Client: The target is a bacterial phosphoribosyl-AMP cyclohydrolase: MKYSLLLTTTALATLTAACATATPAPTSPTAQPAITRAQVEAAQTAWCSALVQLGKTATPEEAKTLASQVIDTAYNYAEGPVLFKPTLTFGAQTFRMTKAGALAYFVGGDPAYPDDTGFALRKWVTCTPALAEIVTSGDMAIAMGNVHFEDVKGNKVMVDKTFGYKRDATGALRIVLHHSSLPYSSSK

The starting minibinder is: GLEEIEEEIFRQVEDSPGYLARLRRMPDVPVILFQIAVYGNPRYTEEEKKKQEEKVRERAREKLEEA

Folding the sequences together gives this model.
């Protein structure tokens, strides 16, 4: 009665022998299609449309709610860091590698980021991307170009932009890199 | 799917007080969020995305009419 286990040991040896004939599984997931220039242009147009909508918000709280929704939808912060250097940041808080830092830049009002005045609160009425070129590799693209802004007072600003995109597991395009700077001005 | 993306957008839009007033001022916000969520996504055809986009637009209108 104590050694009926000899029959079970034989059965276990048979199972291990069957597993030894298994072929290694070299499978890779189905590759997603390359990101196209048209998709990047449309992503930047939608980003610009969202910024103009933020200019129509009635309160800082409303702007924060909408900006949070836009960031969640357009940026990759939910899956990892986003490499973000917005135009107006400096010093120790130059880089906004978290959603909280990005949100503070766009709408201000966060004591952890006391120098942020809220770029999106400036009531931009136009935002026009001007894509110069993209480079793609696998599920990623990097893009350089300009974005032209005009606010409700008629002030115009143009910035140099680098965006990086990654196609996530659902197929959506997410911003993983956003660098923005004022153009260098020659003193001639 | 596209229907779940629409549901999540409206869940988020409706999750805070005063959403009808915001939607009245900014009726295109749900469509813009939908466009950002799906643009370039190869799981869906352009026709499927456009059809669902119109449903998002109509749902926003219906919310305002019920108010």
């Amino acid at each position: 009665m104590k050694y009926s286990l000899l029959l079970t040991t034989t059965a276990l040896a048979t199972l291990t022998a069957a597993c030894a004939t298994a072929t290694p599984a070299p499978t890779s997931p189905t590759a997603q299609p390359a990101i196209t220039r048209a998709q990047v242009e449309a992503a930047q147009t939608a980003w610009c449309s969202a910024l103009v909508q933020l200019g129509k918000t009635a309160t800082p709280e409303e702007a924060k709610t909408l900006a949070s929704q836009v960031i969640d939808t357009a940026y990759n912060y939910a899956e990892g860091p986003v490499l973000f250097k917005p135009t107006l940041t400096f010093g120790a808080q130059t880089f906004r590698m978290t959603k909280a830092g990005a949100l503070a830049y766009f709408v201000g009002g966060d004591p952890a980021y006391p120098d942020d005045t809220g770029f999106a609160l400036r009531k931009w009425v136009t935002c026009t991307p001007a894509l110069a070129e993209i480079v793609t590799s696998g599920d990623m693209a990097i893009a350089m170009g300009n974005v032209h802004f005009e606010d409700v007072k008629g002030n115009k600003v143009m910035v140099d932009k680098t965006f990086g995109y990654k196609r996530d597991a659902t197929g959506a395009l997410r911003i993983v890199l956003h660098h923005s700077s004022l153009p260098y001005s020659s003193s001639k | 799917g596209l229907e779940e993306i629409e549901e999540e957008i409206f869940r988020q839009v409706e999750d805070s007080p005063g959403y009808l007033a915001r939607l009245r001022r900014m009726p295109d916000v749900p469509v813009i969020l939908f466009q950002i969520a799906v643009y370039g996504n190869p799981r869906y055809t352009e026709e499927e995305k456009k059809k669902q986009e119109e449903k998002v637009r109509e749902r926003a209108r219906e919310k305002l009419e019920e108010a």

Where does it sit?

Consultant: It lies along a helical face of the target, running from Ala43 to Ala74, and reaches the strands and turn from Arg167 to Arg174. The binder's third helix and flanking loops make most of the contact. Every structure and outcome here is computed, with no experimental confirmation.

Client: What does p.Arg22Met do? Arg22, in the binder's second helix, rests against target Glu62.

Consultant: Predicted binding is about the same, so the starting sequence remains the working design. Methionine also touches Glu62, suggesting that this contact needs no positive charge.

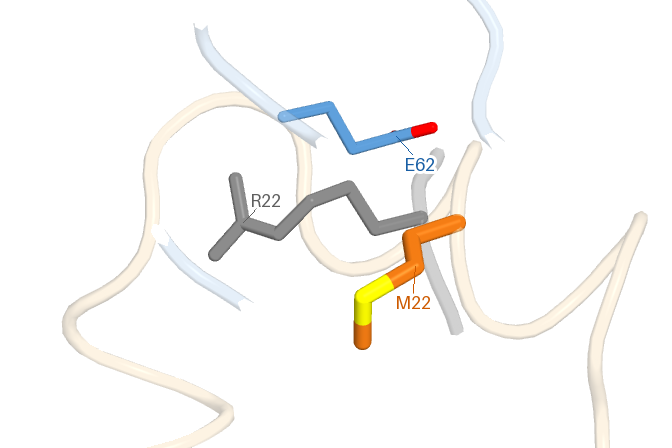
The p.Arg22Met change beside target Glu62, with the old side chain gray, the new one orange and target residues blue. These views use one predicted model apiece and draw its polar contacts as dashes; some don't hold up in repeat predictions, and the text doesn't count them.

Client: And p.Ile36Ala? This third-helix isoleucine contacts target Ala46, Thr73 and Ala74.

Consultant: That design is predicted to bind far more weakly. Alanine reaches only Thr73, and binder Gln12 loses its backbone hydrogen bond to target Gln69. The small methyl group probably leaves a largely nonpolar patch unfilled.

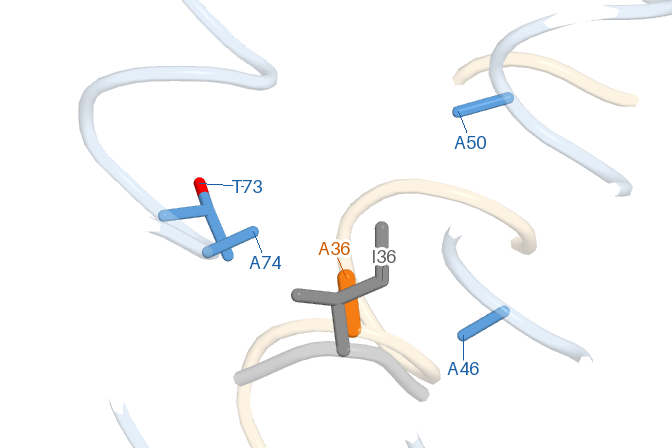
The p.Ile36Ala change with target Ala46, Ala50, Thr73 and Ala74.

Client: One turn earlier, binder Leu33 lies against target Gln69 and Val70. How does p.Leu33Ser fare?

Consultant: It comes out far behind in the prediction. Serine leaves both partners and only grazes target Thr73. A short, polar side chain likely cannot replace leucine's hydrophobic cover over Val70.

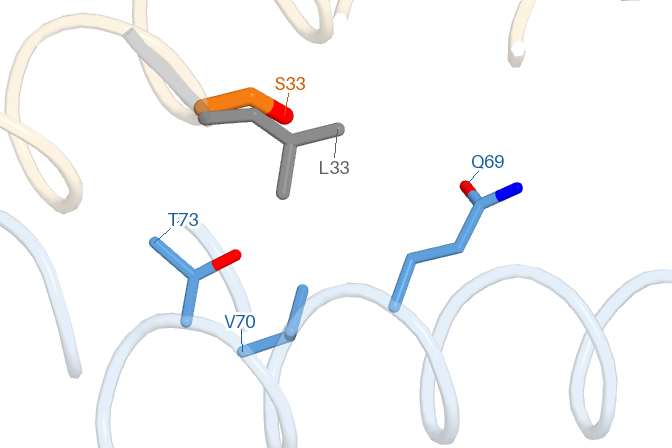
The p.Leu33Ser change with target Gln69, Val70 and Thr73.

Client: What about p.Met26His with p.Val29Thr? The binder's loop Met26 touches target Lys56, Thr57 and Glu62, while its helical Val29 touches Gln53 and Leu66.

Consultant: The pair is predicted to bind much more weakly. Histidine hydrogen-bonds to the Lys56 backbone and threonine to Gln53, but contacts with Thr57, Glu62 and Leu66 disappear. The new bonds may not repay the lost packing, though this design cannot separate the two changes.

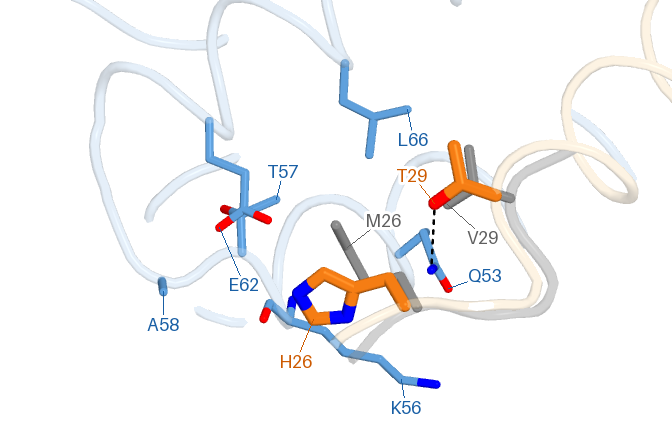
The p.Met26His and p.Val29Thr changes with target Gln53, Lys56, Thr57, Glu62 and Leu66.

Client: In the loop after the third helix, binder Pro42 nestles against target Pro33, Arg167 and Gly171. What follows from p.Pro42Glu?

Consultant: It comes out roughly level and is not kept. Glutamate retains the Pro33 contact and hydrogen-bonds to target Gln39, perhaps offsetting the contacts it gives up.

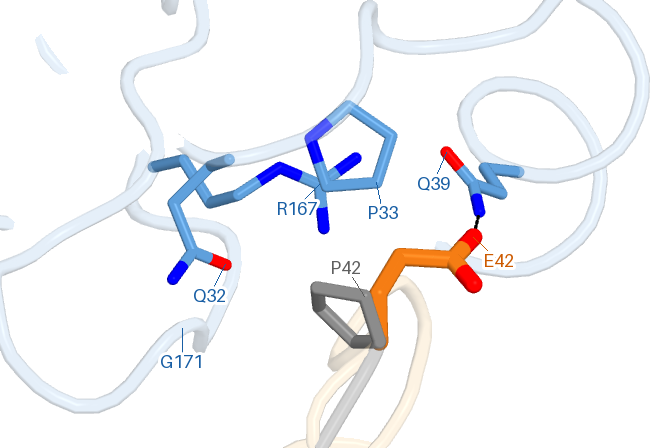
The p.Pro42Glu change with target Pro33, Gln39, Arg167 and Gly171.

Client: In the same loop, binder Tyr39 touches target Ala42. How about p.Tyr39Ala?

Consultant: This is predicted to bind more tightly and becomes the working design. Alanine touches both Ala42 and Ala43 of the target. A small side chain may let the loop settle more comfortably against that helix.

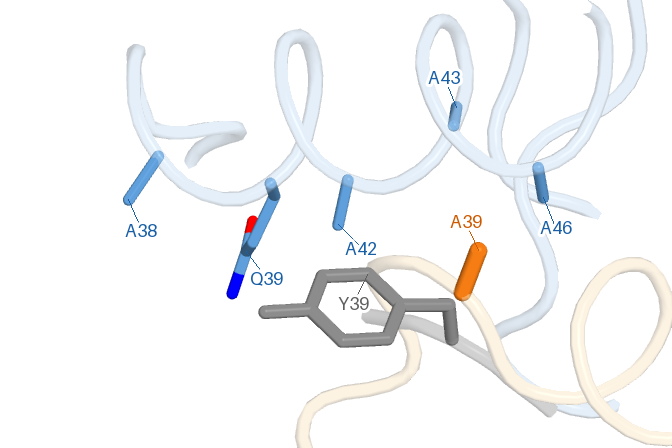
The p.Tyr39Ala change with target Ala42, Ala43 and Ala46.

Client: What happens with p.Ile32Val plus p.Ile36Leu? Binder Ile32 meets target Ser49, Ala50 and Gln53, and Ile36 meets Ala46, Thr73 and Ala74.

Consultant: Together they come out ahead in the prediction, and both carry forward. Valine keeps the same partners, while leucine adds target Val70 to its own. The hydrophobic fit plausibly improves, but neither change can take the credit alone.

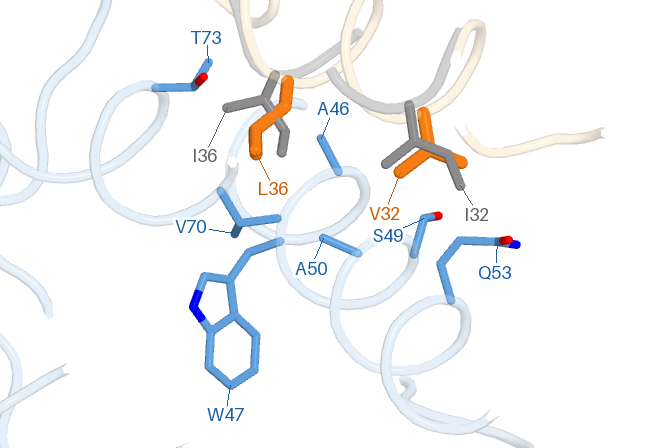
The p.Ile32Val and p.Ile36Leu changes with target Ala46, Ser49, Ala50, Gln53, Val70 and Thr73.

Client: The binder's loop Arg43 hydrogen-bonds to the backbone of target Ala169 and Thr170. What does p.Arg43Asp do?

Consultant: Predicted binding hardly moves, so arginine stays. Aspartate merely brushes Thr170, while backbone hydrogen bonds appear from binder Leu36 and Ala37 to target Arg174, and from binder Ala39 to target Leu173. One set of bonds may be compensating for the other.

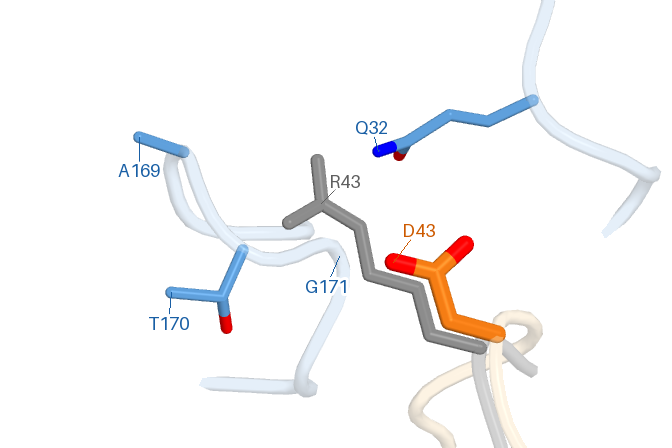
The p.Arg43Asp change with target Ala169, Thr170 and Gly171.

Client: And p.Gln12Ile with p.Val32Pro? Gln12, in the binder's first helix, now only skims target Gln69, and Val32 sits against Ser49, Ala50 and Gln53.

Consultant: The prediction puts this design far behind. Isoleucine gains packing and a backbone hydrogen bond with Gln69, but proline keeps only Gln53. Proline lacks the amide hydrogen a helix needs, making it the likelier cause, although neither change is isolated.

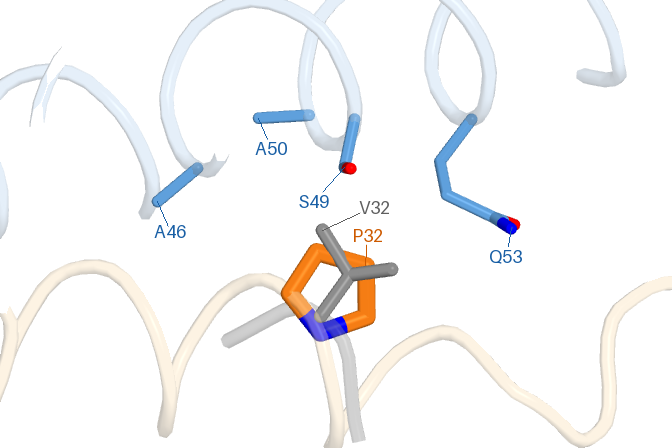
The p.Val32Pro change with target Ala46, Ser49, Ala50 and Gln53.

Client: What about p.Pro42Leu, at the binder proline touching target Pro33, Arg167 and Gly171?

Consultant: It is predicted to bind far more weakly, and no reliable placement emerges, so contacts cannot explain it. Since glutamate is tolerated, losing proline's rigidity seems an insufficient reason. Leucine's branched, nonpolar bulk may fit poorly here.

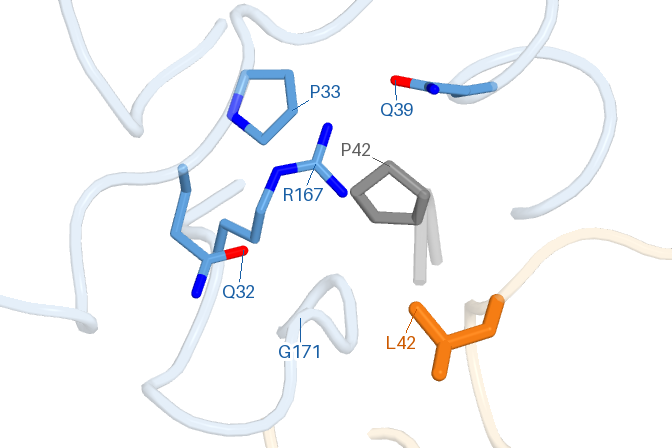
The p.Pro42Leu variant laid onto the earlier design's pose, with target Pro33, Gln39, Arg167 and Gly171.

Client: Next door, binder Asn41 hydrogen-bonds to the target's Thr170 backbone and touches Gly171. How does p.Asn41Met do?

Consultant: It comes out ahead in the prediction and joins the working design. Methionine lies against target Thr170 and Ala172. The backbone bonds to target Leu173 and Arg174 appear again, while binder Arg43 loses its hydrogen bonds. A similar exchange brings no gain with p.Arg43Asp, so methionine's nonpolar packing probably contributes.

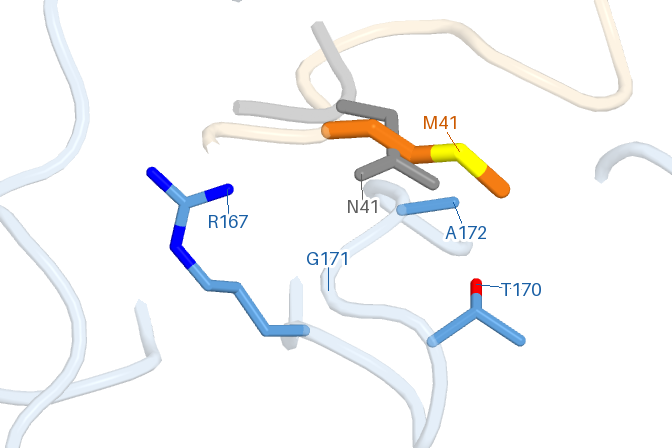
The p.Asn41Met change with target Arg167, Thr170, Gly171 and Ala172.

Client: Binder Gln12 still makes only glancing contact with target Gln69. What of p.Gln12Arg?

Consultant: Predicted binding is essentially unchanged, and glutamine stays. Arginine just grazes target Gln69 and Thr73, so the position seems peripheral.

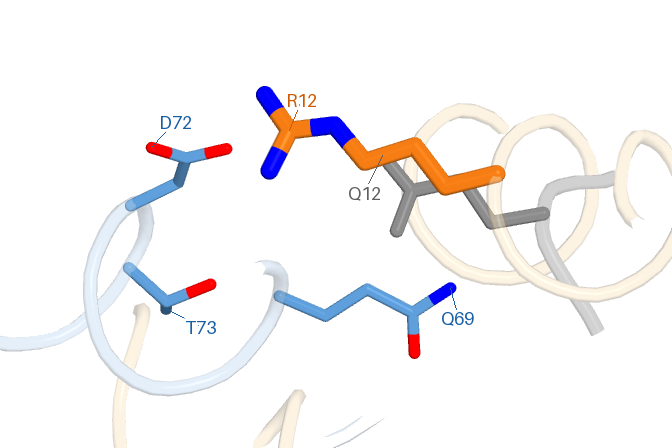
The p.Gln12Arg change with target Gln69, Asp72 and Thr73.

Client: Binder Ala39 now touches target Ala43 and shares a backbone hydrogen bond with Leu173. What does p.Ala39Tyr give?

Consultant: The design is predicted to bind more weakly, so alanine remains. Tyrosine keeps that bond and adds packing against target Ala46 and Leu173, but binder Val32 loses target Gln53. The ring may nudge the binder out of its preferred seat despite making more contacts.

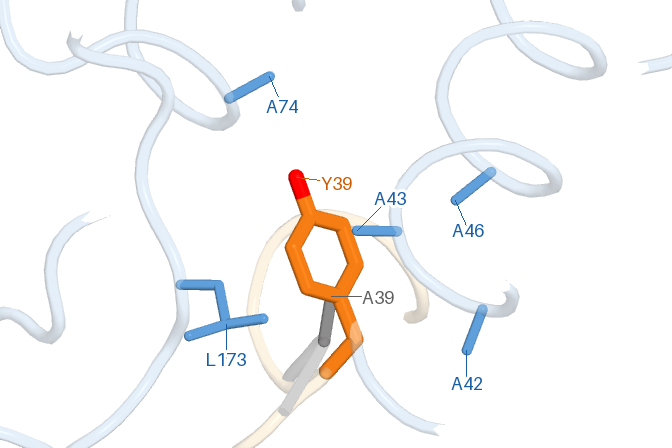
The p.Ala39Tyr change with target Ala42, Ala43, Ala46, Ala74 and Leu173.

Client: How about p.Gln12Arg together with p.Met26His? Binder Gln12 skims target Gln69, and Met26 contacts Lys56, Thr57 and Glu62.

Consultant: That combination falls behind in the prediction. Arginine only brushes target Gln69, Asp72 and Thr73. Histidine touches Lys56 and Thr57 and hydrogen-bonds to Glu62. With arginine neutral on its own, suspicion falls on histidine.

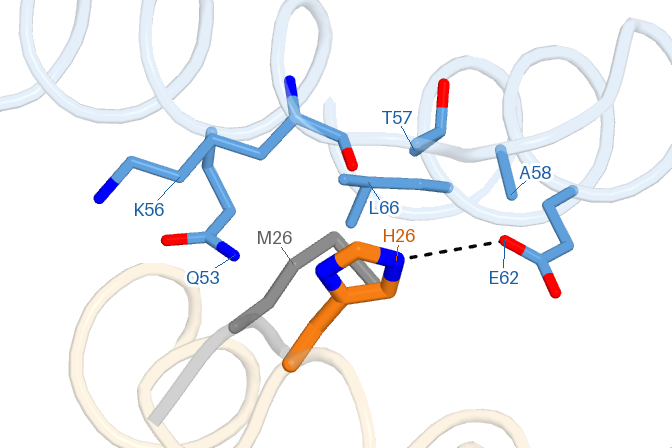
The p.Met26His change with target Lys56, Thr57 and Glu62.

Client: And p.Met26His alone, replacing the methionine that lies against those same target residues?

Consultant: It too is predicted to bind more weakly, so methionine stays. Histidine touches Thr57 and bonds to Glu62, but loses Lys56. A flexible, nonpolar chain probably follows this surface better than a rigid, polar ring.

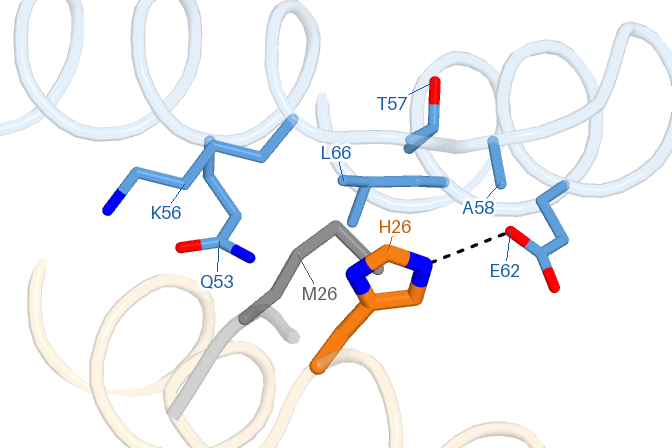
The p.Met26His change on its own, with target Lys56, Thr57 and Glu62.

Client: Ala37, in the binder's third helix, makes a backbone hydrogen bond to target Arg174. What does p.Ala37Gly do?

Consultant: The prediction is about even, and alanine is retained. Glycine makes the same bond, which needs no side chain.

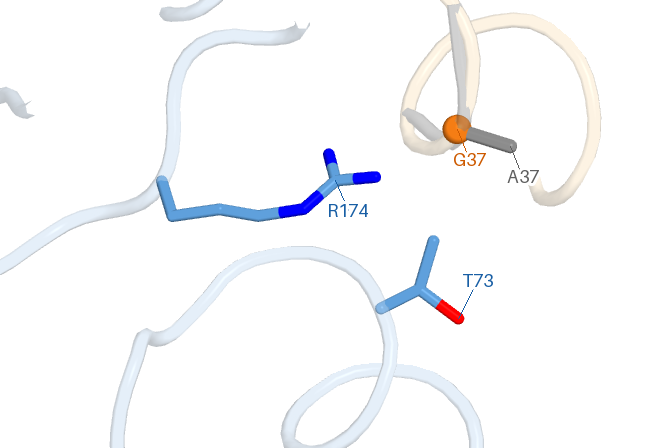
The p.Ala37Gly change with target Thr73 and Arg174.

Client: Which design is best overall?

Consultant: The one carrying p.Ile32Val, p.Ile36Leu, p.Tyr39Ala and p.Asn41Met. It is predicted to bind far more tightly than the start, with a confidently modelled interface: GLEEIEEEIFRQVEDSPGYLARLRRMPDVPVVLFQLAVAGMPRYTEEEKKKQEEKVRERAREKLEEA

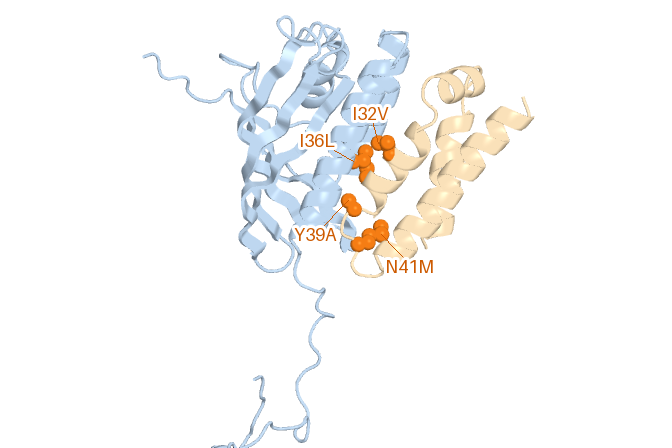
The whole final complex, with the target pale blue, the binder pale orange and side chains that differ from the start as orange spheres.

Client: So what does this target want from a binder?

Consultant: The predictions favor a hydrophobic ridge on the binder's third helix. Leu33 and Leu36 cover the target around Val70, while Val29 and Val32 lie near target Gln53, though changes at those valine positions appear only in pairs. Before the helix, flexible Met26 suits the target's Lys56 to Glu62 region, where binder Arg25 makes a salt bridge with Glu62.

After the helix, they favor a small residue at binder position 39, methionine at 41 against the target's turn, and proline or glutamate at 42, with nearby backbone bonds to target Arg167, Leu173 and Arg174. Binder positions 12, 22, 37 and 43 tolerate the single changes tried. The predictions argue against small side chains at 33 or 36, histidine at 26, tyrosine at 39, leucine at 42 and, less certainly, threonine at 29 or proline at 32.